# Designing a minibinder against a HigB family toxin

The target was a HigB family toxin from a type II toxin-antitoxin system of Gammaproteobacteria.

Target sequence: MRVITAKTITEAMQKHAQWKVGLKLWLDVFDKVSLRFESYAQIRELWLNTSTWNVDRVPYELLEAESKKGPLDIYVFDIHKNKCRIITWLNPKSGTFYIKDVCPHSEYDKWWRKQTKSKRSKR

Starting binder sequence: SRAEVEREAMRRILERAAELDPAEERRLAEIWRRNPERRERLARIVREYPGLQRLARVMSDAQLDVFLRVAERVLQ

The two are predicted to dock like this:
Amino acid sequence: MRVITAKTITEAMQKHAQWKVGLKLWLDVFDKVSLRFESYAQIRELWLNTSTWNVDRVPYELLEAESKKGPLDIYVFDIHKNKCRIITWLNPKSGTFYIKDVCPHSEYDKWWRKQTKSKRSKR
Amino acid sequence: SRAEVEREAMRRILERAAELDPAEERRLAEIWRRNPERRERLARIVREYPGLQRLARVMSDAQLDVFLRVAERVLQ
């Protein structure tokens, strides 16, 4: 797996001391050239086993007009339980996590409500 | 079971490490660096509980001191 850009993670580590060890653990687990996944279940199991924290997958179909990276699902990693989230796009073909944001849980909740509320209103 | 004890230790270590203020971080880092027997004690714990090895690898000196204190309380 490649992580683009790991600088976003390391800058968040410097700005948020309470997230530092959890973010460093995430990089140690996922920024590995030899690591490959066939499913969301494998990603979630690995993160649970190495951190005790969860991963959520957001299918690209639920996203409002999204990035120029194409129809990529979002993977949201829990860091220190409900304190921090790493939000990524996953390209499964290239084995790449694109870092969208590293933010407090409350900011992720606001973003998620906008995404799901917009999709639900179209129904 | 061993896996359950490892998971609980990991949770407590991560919680305590995230709570260190700068003054405590400096104090614990100094304790860790000046007391090499603490490193050997931690190495024995990680050999007994290999599920904790990755966590120790990503920790600072202060956080390794926290790791040892918590692990000795939980894993005895």

All structures and binding outcomes here were predicted by a model, and none was measured at the bench.

## 1. Met10→Gln/Arg54→Leu/Val58→Arg

Met10, in the binder's helix 1, lay against target Ser51 and Thr52. In helix 4, Arg54 formed a salt bridge with target Asp28, and Val58 rested on target Lys24, Leu25 and Asp28. Predicted binding was far weaker, so the starting sequence remained the working design.

The model could not place this mutant reliably. Losing the salt bridge or bringing arginine beside target Lys24 may have hurt, but the mutations could not be judged separately.

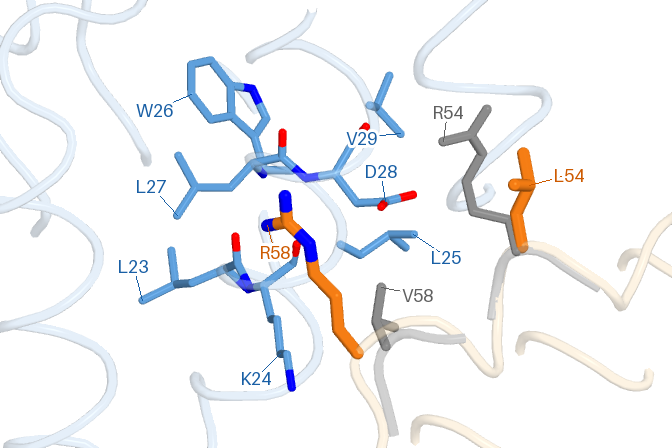
Arg54→Leu/Val58→Arg overlaid on the earlier pose near target Lys24, Leu25 and Asp28, with old side chains gray, new ones orange and target residues blue. Only one of the repeated predictions is pictured each time, with dashes for its possible hydrogen bonds; the text follows the consensus of the predictions, so the two can differ.

## 2. Gln63→Glu

Gln63, in binder helix 5, touched target Val21. With glutamate there, predicted affinity was much higher, and this mutant became the working design.

Glu63 kept that contact and added a salt bridge to target Lys24, which also gained a backbone hydrogen bond with binder Val58. Binder Met10 now reached target Thr50. Glutamate has nearly the shape of glutamine, so it probably supplied a complementary charge without disturbing the fit.

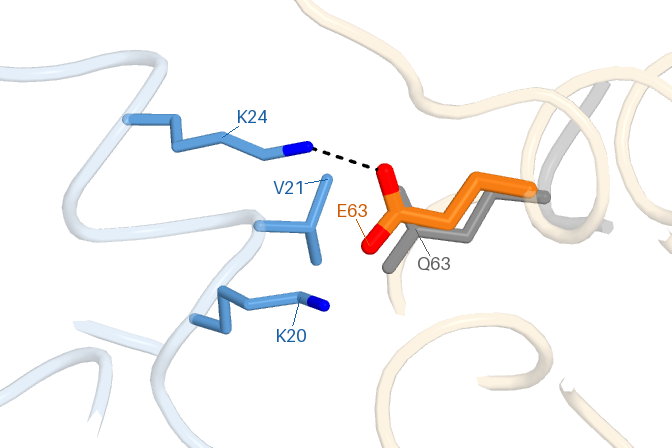
Gln63→Glu with target Lys20, Val21 and Lys24.

## 3. Ala17→Arg/Arg57→Gln/Glu63→Asn

Binder Ala17, in helix 1, only grazed target Val21. Arg57, in helix 4, paired with target Asp28 while lying near the like charge of target Lys32, and Glu63 paired with target Lys24. By the model, the mutant was far less likely to bind, and it was dropped.

No dependable pose emerged. Removing the charges behind both salt bridges was a plausible cause, though the bulky Arg17 may have contributed.

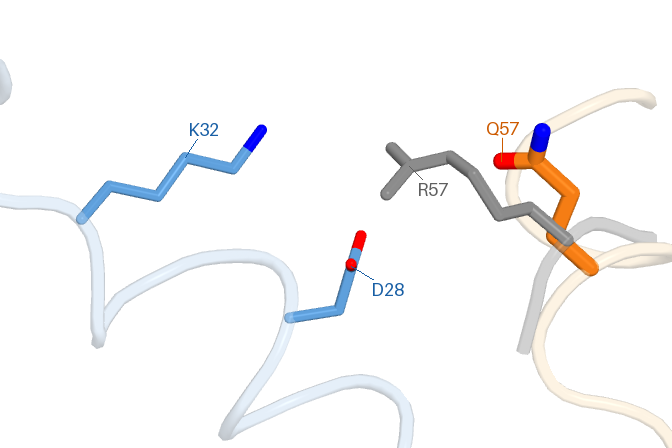
Arg57→Gln overlaid on the earlier pose beside target Asp28 and Lys32.

## 4. Arg54→Lys/Leu55→Val/Glu63→Trp

Binder Arg54 lay across target Leu25, Val29 and Thr50 and paired with Asp28. Its neighbor Leu55 brushed target Leu25, while Glu63 engaged target Val21 and Lys24. The combination was predicted to be very harmful and was not kept.

The binder's position became uncertain. The first two mutations were chemically conservative, whereas tryptophan could not preserve the salt bridge to target Lys24, making it a reasonable but unproven suspect.

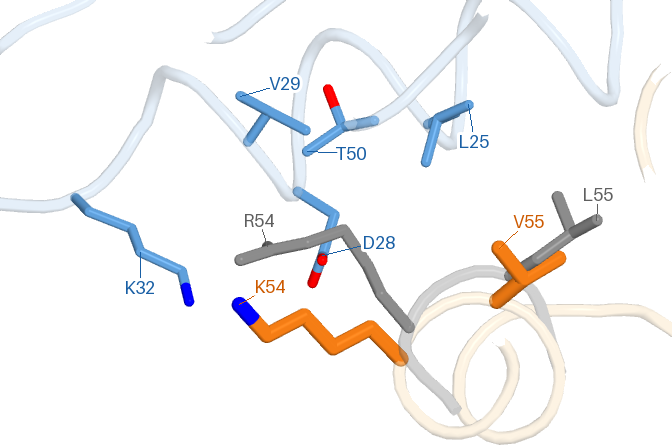
Arg54→Lys/Leu55→Val overlaid on the earlier pose near target Leu25, Asp28 and Thr50.

## 5. Arg57→Glu/Val58→Phe/Ala71→Leu

Binder Arg57 and Val58 both contacted target Asp28, while Ala71, in helix 5, had no lasting target contact. The modelled interface deteriorated sharply, and the working design stood.

Glu57 made no steady contact, perhaps repelled by target Asp28. Phe58 spread over target Leu25, Asp28, Val29 and Thr50 but lacked the backbone hydrogen bond to Lys24. Binder Leu14 left target Val21 as binder Ala17 settled against it, suggesting that the binder had shifted.

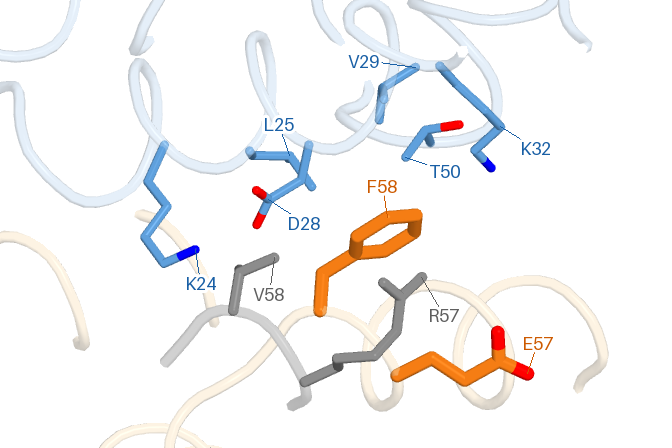
Arg57→Glu/Val58→Phe with target Lys24, Leu25, Asp28 and Lys32.

## 6. Met10→Lys

Binder Met10 lay along target Thr50, Ser51 and Thr52. Lysine was predicted to be harmless but offered no clear gain, so the working design kept methionine.

Lys10 still touched target Thr52 and donated a hydrogen bond to the backbone of target Asn49. That bond may have offset the lost packing.

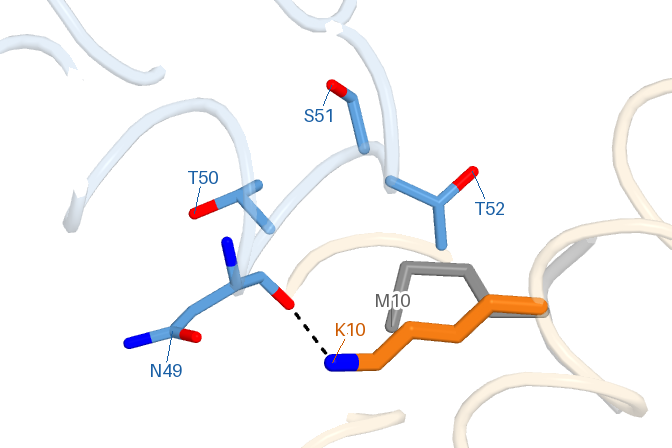
Met10→Lys with target Asn49, Thr50, Ser51 and Thr52.

## 7. Leu42→Val

Leu42, in binder helix 3, had no persistent contact with the target. Predicted affinity was much lower with valine, and leucine stayed.

Val42 did not engage the target either. However, binder Arg54 lost its hold on target Leu25 and Val29, while binder Leu14 gained target His80. The shorter side chain may have altered how the binder's helices sat together, affecting this particular interface indirectly.

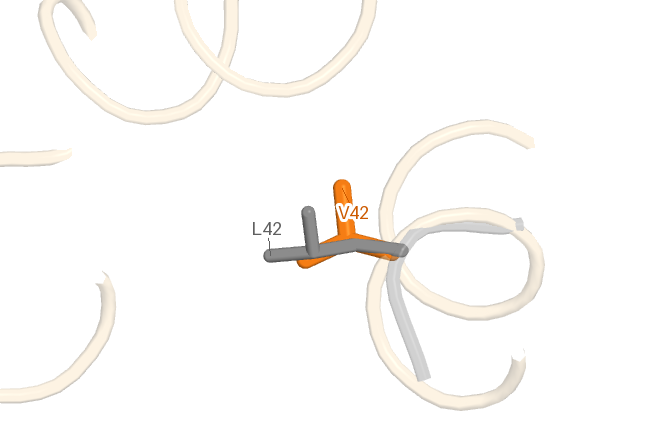
Leu42→Val, with no target residue close enough to draw.

## 8. Met10→Ala/Leu42→Val/Arg54→Ala

Binder Met10 covered target Thr50 to Thr52, Leu42 lay off the interface, and Arg54 contacted target Leu25, Asp28, Val29 and Thr50. Shortening all three left predicted binding far weaker, and the mutant was set aside.

The model found no convincing arrangement. The alanines probably gave up useful contact, but Leu42→Val had already been unfavorable alone in this background, so their share was unknown.

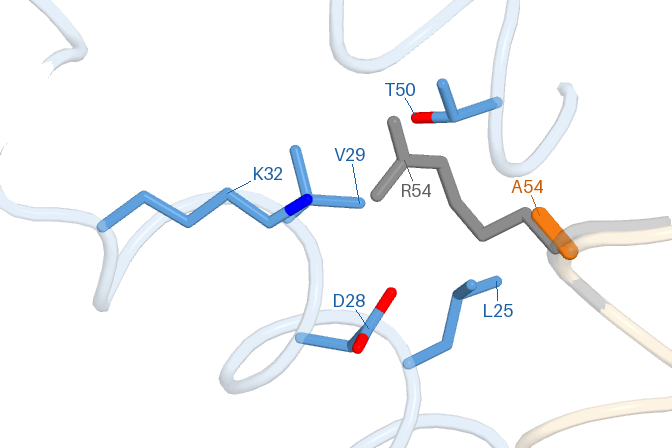
Arg54→Ala overlaid on the earlier pose near target Leu25, Asp28 and Val29.

## 9. Met10→Lys/Glu40→Arg/Arg54→Pro

Binder Met10 met target Thr50 to Thr52, and Glu40, in helix 3, had no steady partner on the target. Binder Arg54 paired with target Asp28 close to Lys32, while touching Leu25, Val29 and Thr50. The modelled interface improved, and all three mutations entered the working design.

Lys10 again bonded to the backbone of target Asn49 and touched Thr52, while Arg40 stayed off the interface. Pro54 touched only target Thr50, and binder Arg57 added packing against target Asp28. Proline may have stiffened helix 4 locally and eased repulsion from target Lys32. Since Met10→Lys alone had been neutral, the gain probably involved Arg40, Pro54 or the combination.

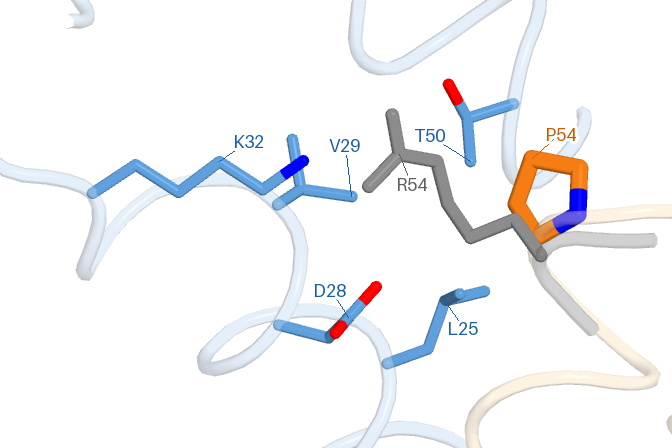
Arg54→Pro with target Asp28, Lys32 and Thr50.

## 10. Leu14→Val/Ala18→Thr/Val58→Met

In binder helix 1, Leu14 nestled against target Val21, Ser51 and Trp53, and Ala18 skimmed target Gln18, Val21 and His80. Binder Val58 sat on target Lys24, Leu25 and Asp28. The model rated this mutant much less likely to bind, so it was discarded.

It had no well-defined pose. Valine may have been too short at position 14, or methionine too long at 58, since hydrophobic residues must also fit in shape.

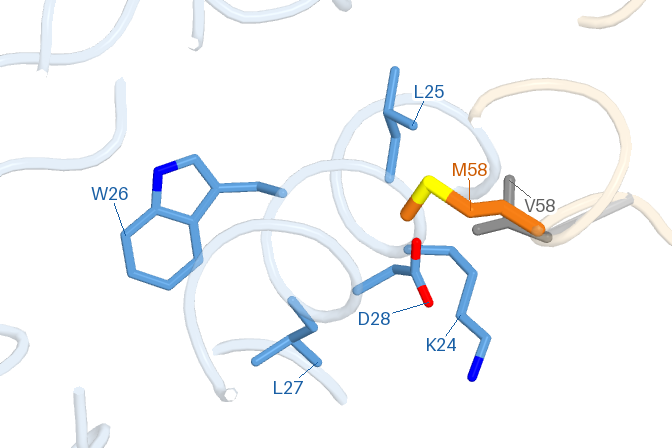
Val58→Met overlaid on the earlier pose near target Lys24, Leu25 and Asp28.

## 11. Lys10→Ser/Pro54→Phe/Met59→Phe

Binder Lys10 bonded to target Asn49, Pro54 touched target Thr50, and Met59, in the loop after helix 4, leaned on target Val21. Predicted affinity fell steeply, leaving the working design unchanged.

The complex was too uncertain for contacts to be read. Serine probably lacked lysine's reach, and the aromatic rings may have crowded the interface.

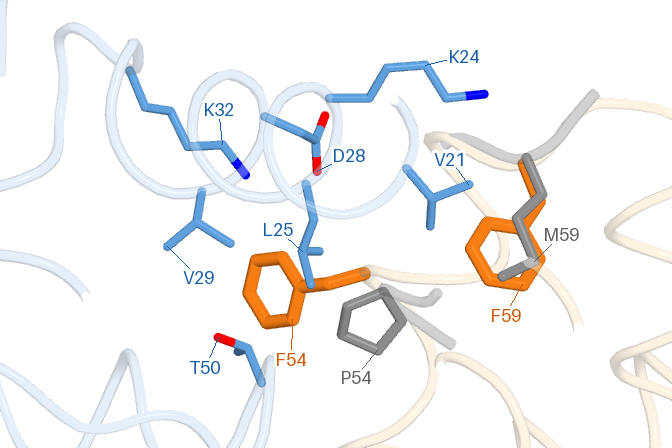
Pro54→Phe/Met59→Phe with target Val21, Leu25 and Thr50.

## 12. Lys10→Tyr/Glu25→Tyr/Leu55→Gln

Binder Lys10 contacted target Asn49 and Thr52, and binder Glu25, in helix 2, formed a salt bridge with target Lys20. Binder Leu55 lay against target Leu25. Together the mutations were predicted to be severely harmful, and none was retained.

No trustworthy placement was found. The mutant gave up a charge pair and made a hydrophobic contact polar, and either change, or the ring at position 10, could have been responsible.

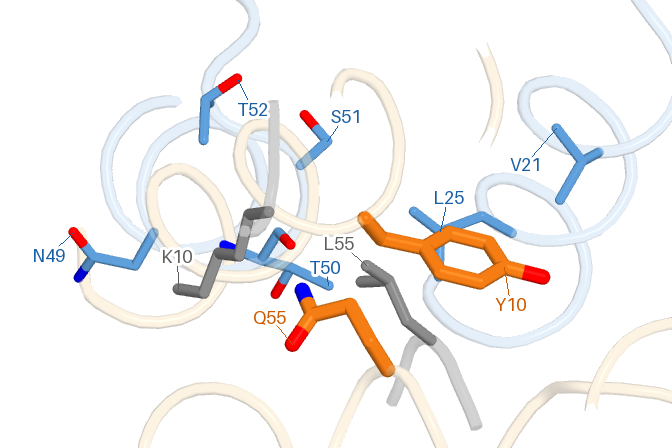
Lys10→Tyr/Leu55→Gln overlaid on the earlier pose near target Leu25, Asn49 and Thr52.

## 13. Lys10→Arg/Val46→Leu/Arg57→Glu

Binder Lys10 held the backbone of target Asn49, Val46 in helix 3 made no regular target contact, and Arg57 paired with target Asp28. Predicted binding weakened greatly, and the mutant was rejected.

Its pose was unresolved. As in mutant 5, an acid replaced a positive partner of target Asp28, which suggested charge repulsion, although Arg57→Glu was never tested alone.

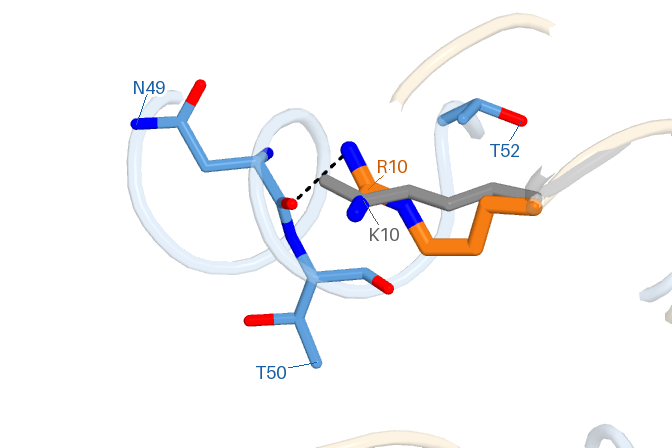
Lys10→Arg with target Asn49, Thr50 and Thr52.

## 14. Met59→Tyr

The binder's loop residue Met59 rested on target Val21. With tyrosine, the modelled interface deteriorated badly, so methionine remained.

Tyr59 still touched target Val21, but binder Leu14 no longer did, and binder Val58 lost its packing against target Lys24 and Leu25. A new salt bridge from binder Glu15 to target Lys81 did not compensate. The rigid ring probably displaced neighbors that flexible methionine had accommodated.

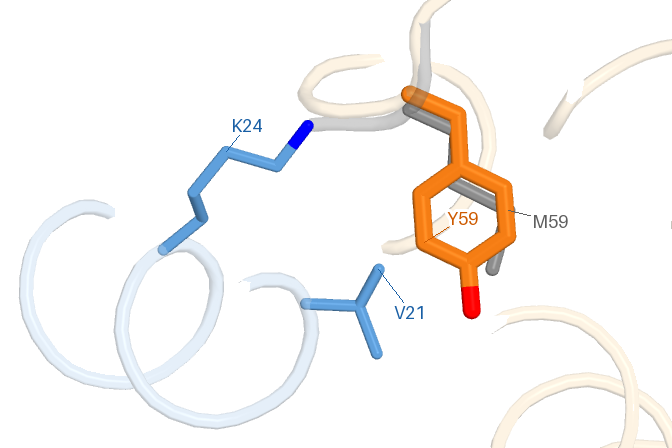
Met59→Tyr with target Val21 and Lys24.

## 15. Glu63→Ile

In this working design, binder Glu63 touched target Val21, although its salt bridge to target Lys24 was not evident. Isoleucine gave far lower predicted affinity and was not adopted.

Ile63 scarcely reached target Val21, and binder Leu14 lost that residue too. Binder Arg57 parted from target Asp28, while binder Glu15 paired with target Lys81. Glutamate's length and its charge near target lysines apparently suited this site better than a branched hydrophobic group.

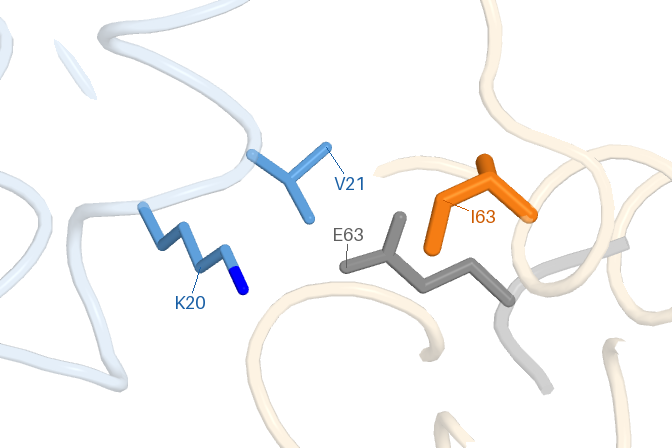
Glu63→Ile with target Lys20 and Val21.

## 16. Leu42→Val

Binder Leu42 still lay off the interface, now in a design carrying Lys10, Arg40 and Pro54. This time valine was predicted to be helpful, and it joined the working design.

Val42 made no steady target contact, but binder Ala18 settled against target His80. In mutant 7, the same mutation had disturbed Arg54, which had since been replaced. That difference might explain the reversal, though the contacts did not establish it. A mutation's effect can depend on the surrounding sequence.

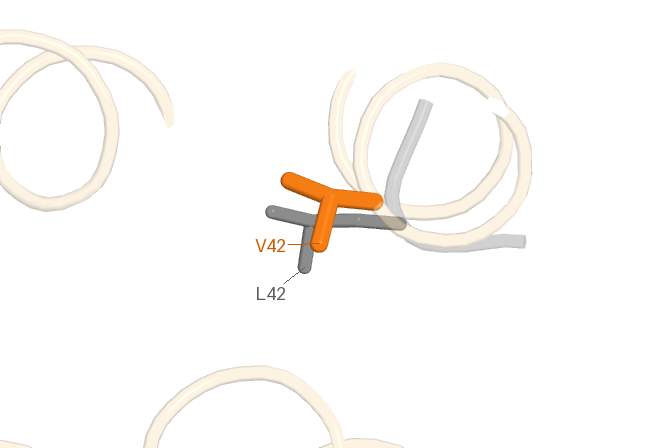
Leu42→Val, with no target residue near enough to appear.

## 17. Gln53→Ala

Gln53, in binder helix 4, had no stable contact with the target. The alanine mutant was far less likely to bind, by the model, and glutamine was kept.

Ala53 also stayed clear of the target, yet binder Arg11 lost target Thr52 and binder Ala18 lost target His80. The contacts did not explain how the effect reached helix 1.

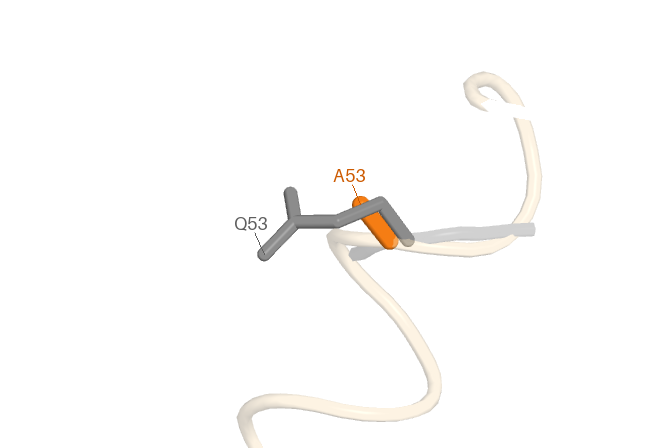
Gln53→Ala, with no target residue within drawing range.

## 18. Glu15→Asp

Glu15, in binder helix 1, had no consistent target partner in the working design. Predicted binding was about the same with aspartate, so the mutation was not carried forward.

Asp15 formed a salt bridge with target Lys81. Such pairs often add little when exposed to water, which may have been the case here.

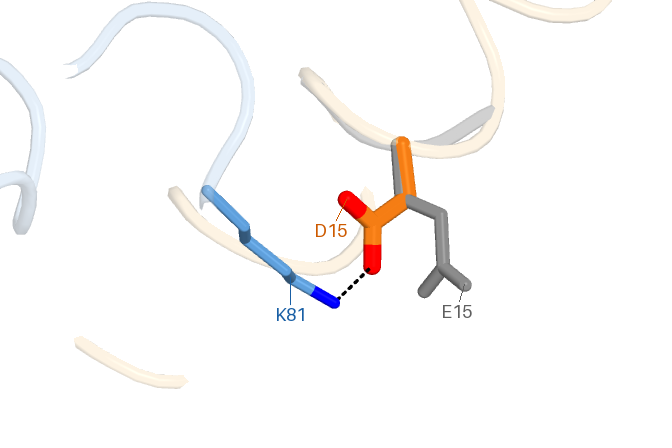
Glu15→Asp with target Lys81.

## 19. Ala23→Glu

Ala23, in binder helix 2, made no sustained contact with the target. Glutamate was predicted to be strongly harmful, and alanine stayed.

Glu23 found no target partner. Binder Lys10, Leu14 and Ala18 lost their contacts with target Thr52, Val21 and His80, respectively. The larger, charged residue may have shifted helix 1, but no direct cause was visible.

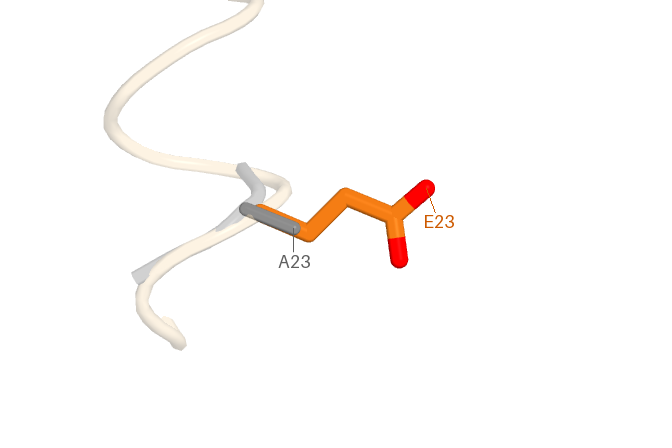
Ala23→Glu, with no target residue close enough to show.

## The final design and what the target favored

Mutant 16 was the best overall, with far stronger predicted binding than the start. It carried Met10→Lys/Glu40→Arg/Leu42→Val/Arg54→Pro/Gln63→Glu, and the model was confident in its interface.

Final binder sequence: SRAEVEREAKRRILERAAELDPAEERRLAEIWRRNPERRRRVARIVREYPGLQPLARVMSDAELDVFLRVAERVLQ

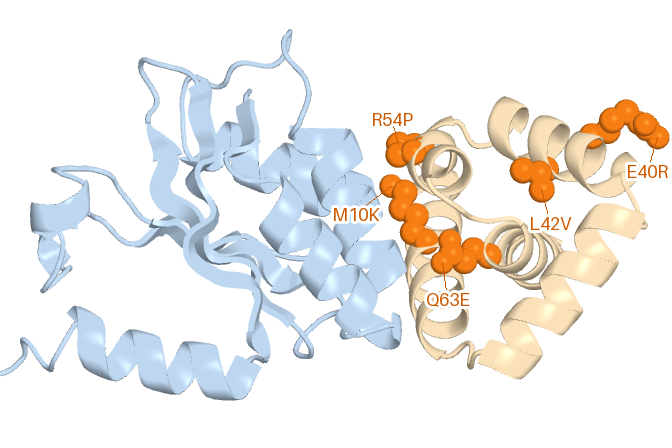
The whole final complex, with the target pale blue, the binder pale orange and side chains that differ from the start as orange spheres.

The predictions favored a center of moderately sized hydrophobic side chains. Binder Leu14 and Met59 covered target Val21, with Leu14 also reaching target Trp53, while binder Leu55 and Val58 covered target Leu25. Compact binder residues Ala18 and Pro54 met target His80 and Thr50.

Around this center, they favored complementary charges: binder Glu63 for target Lys24, binder Arg57 for target Asp28, and binder Glu25 for target Lys20. Of these, only Glu63 was supported by single mutations. Binder position 10 accepted either methionine or lysine, both long and flexible, beside target Thr52.

The predictions argued against tyrosine at binder position 59 and against giving up the acid at 63. Less certainly, because the mutations came in groups, they disfavored larger residues at 58, a shorter one at 14 and loss of the positive charge at 57. They also discouraged treating positions outside the interface as free to change: binder Ala23 and Gln53 mattered, and Val42 was favored only in the design carrying Lys10, Arg40 and Pro54.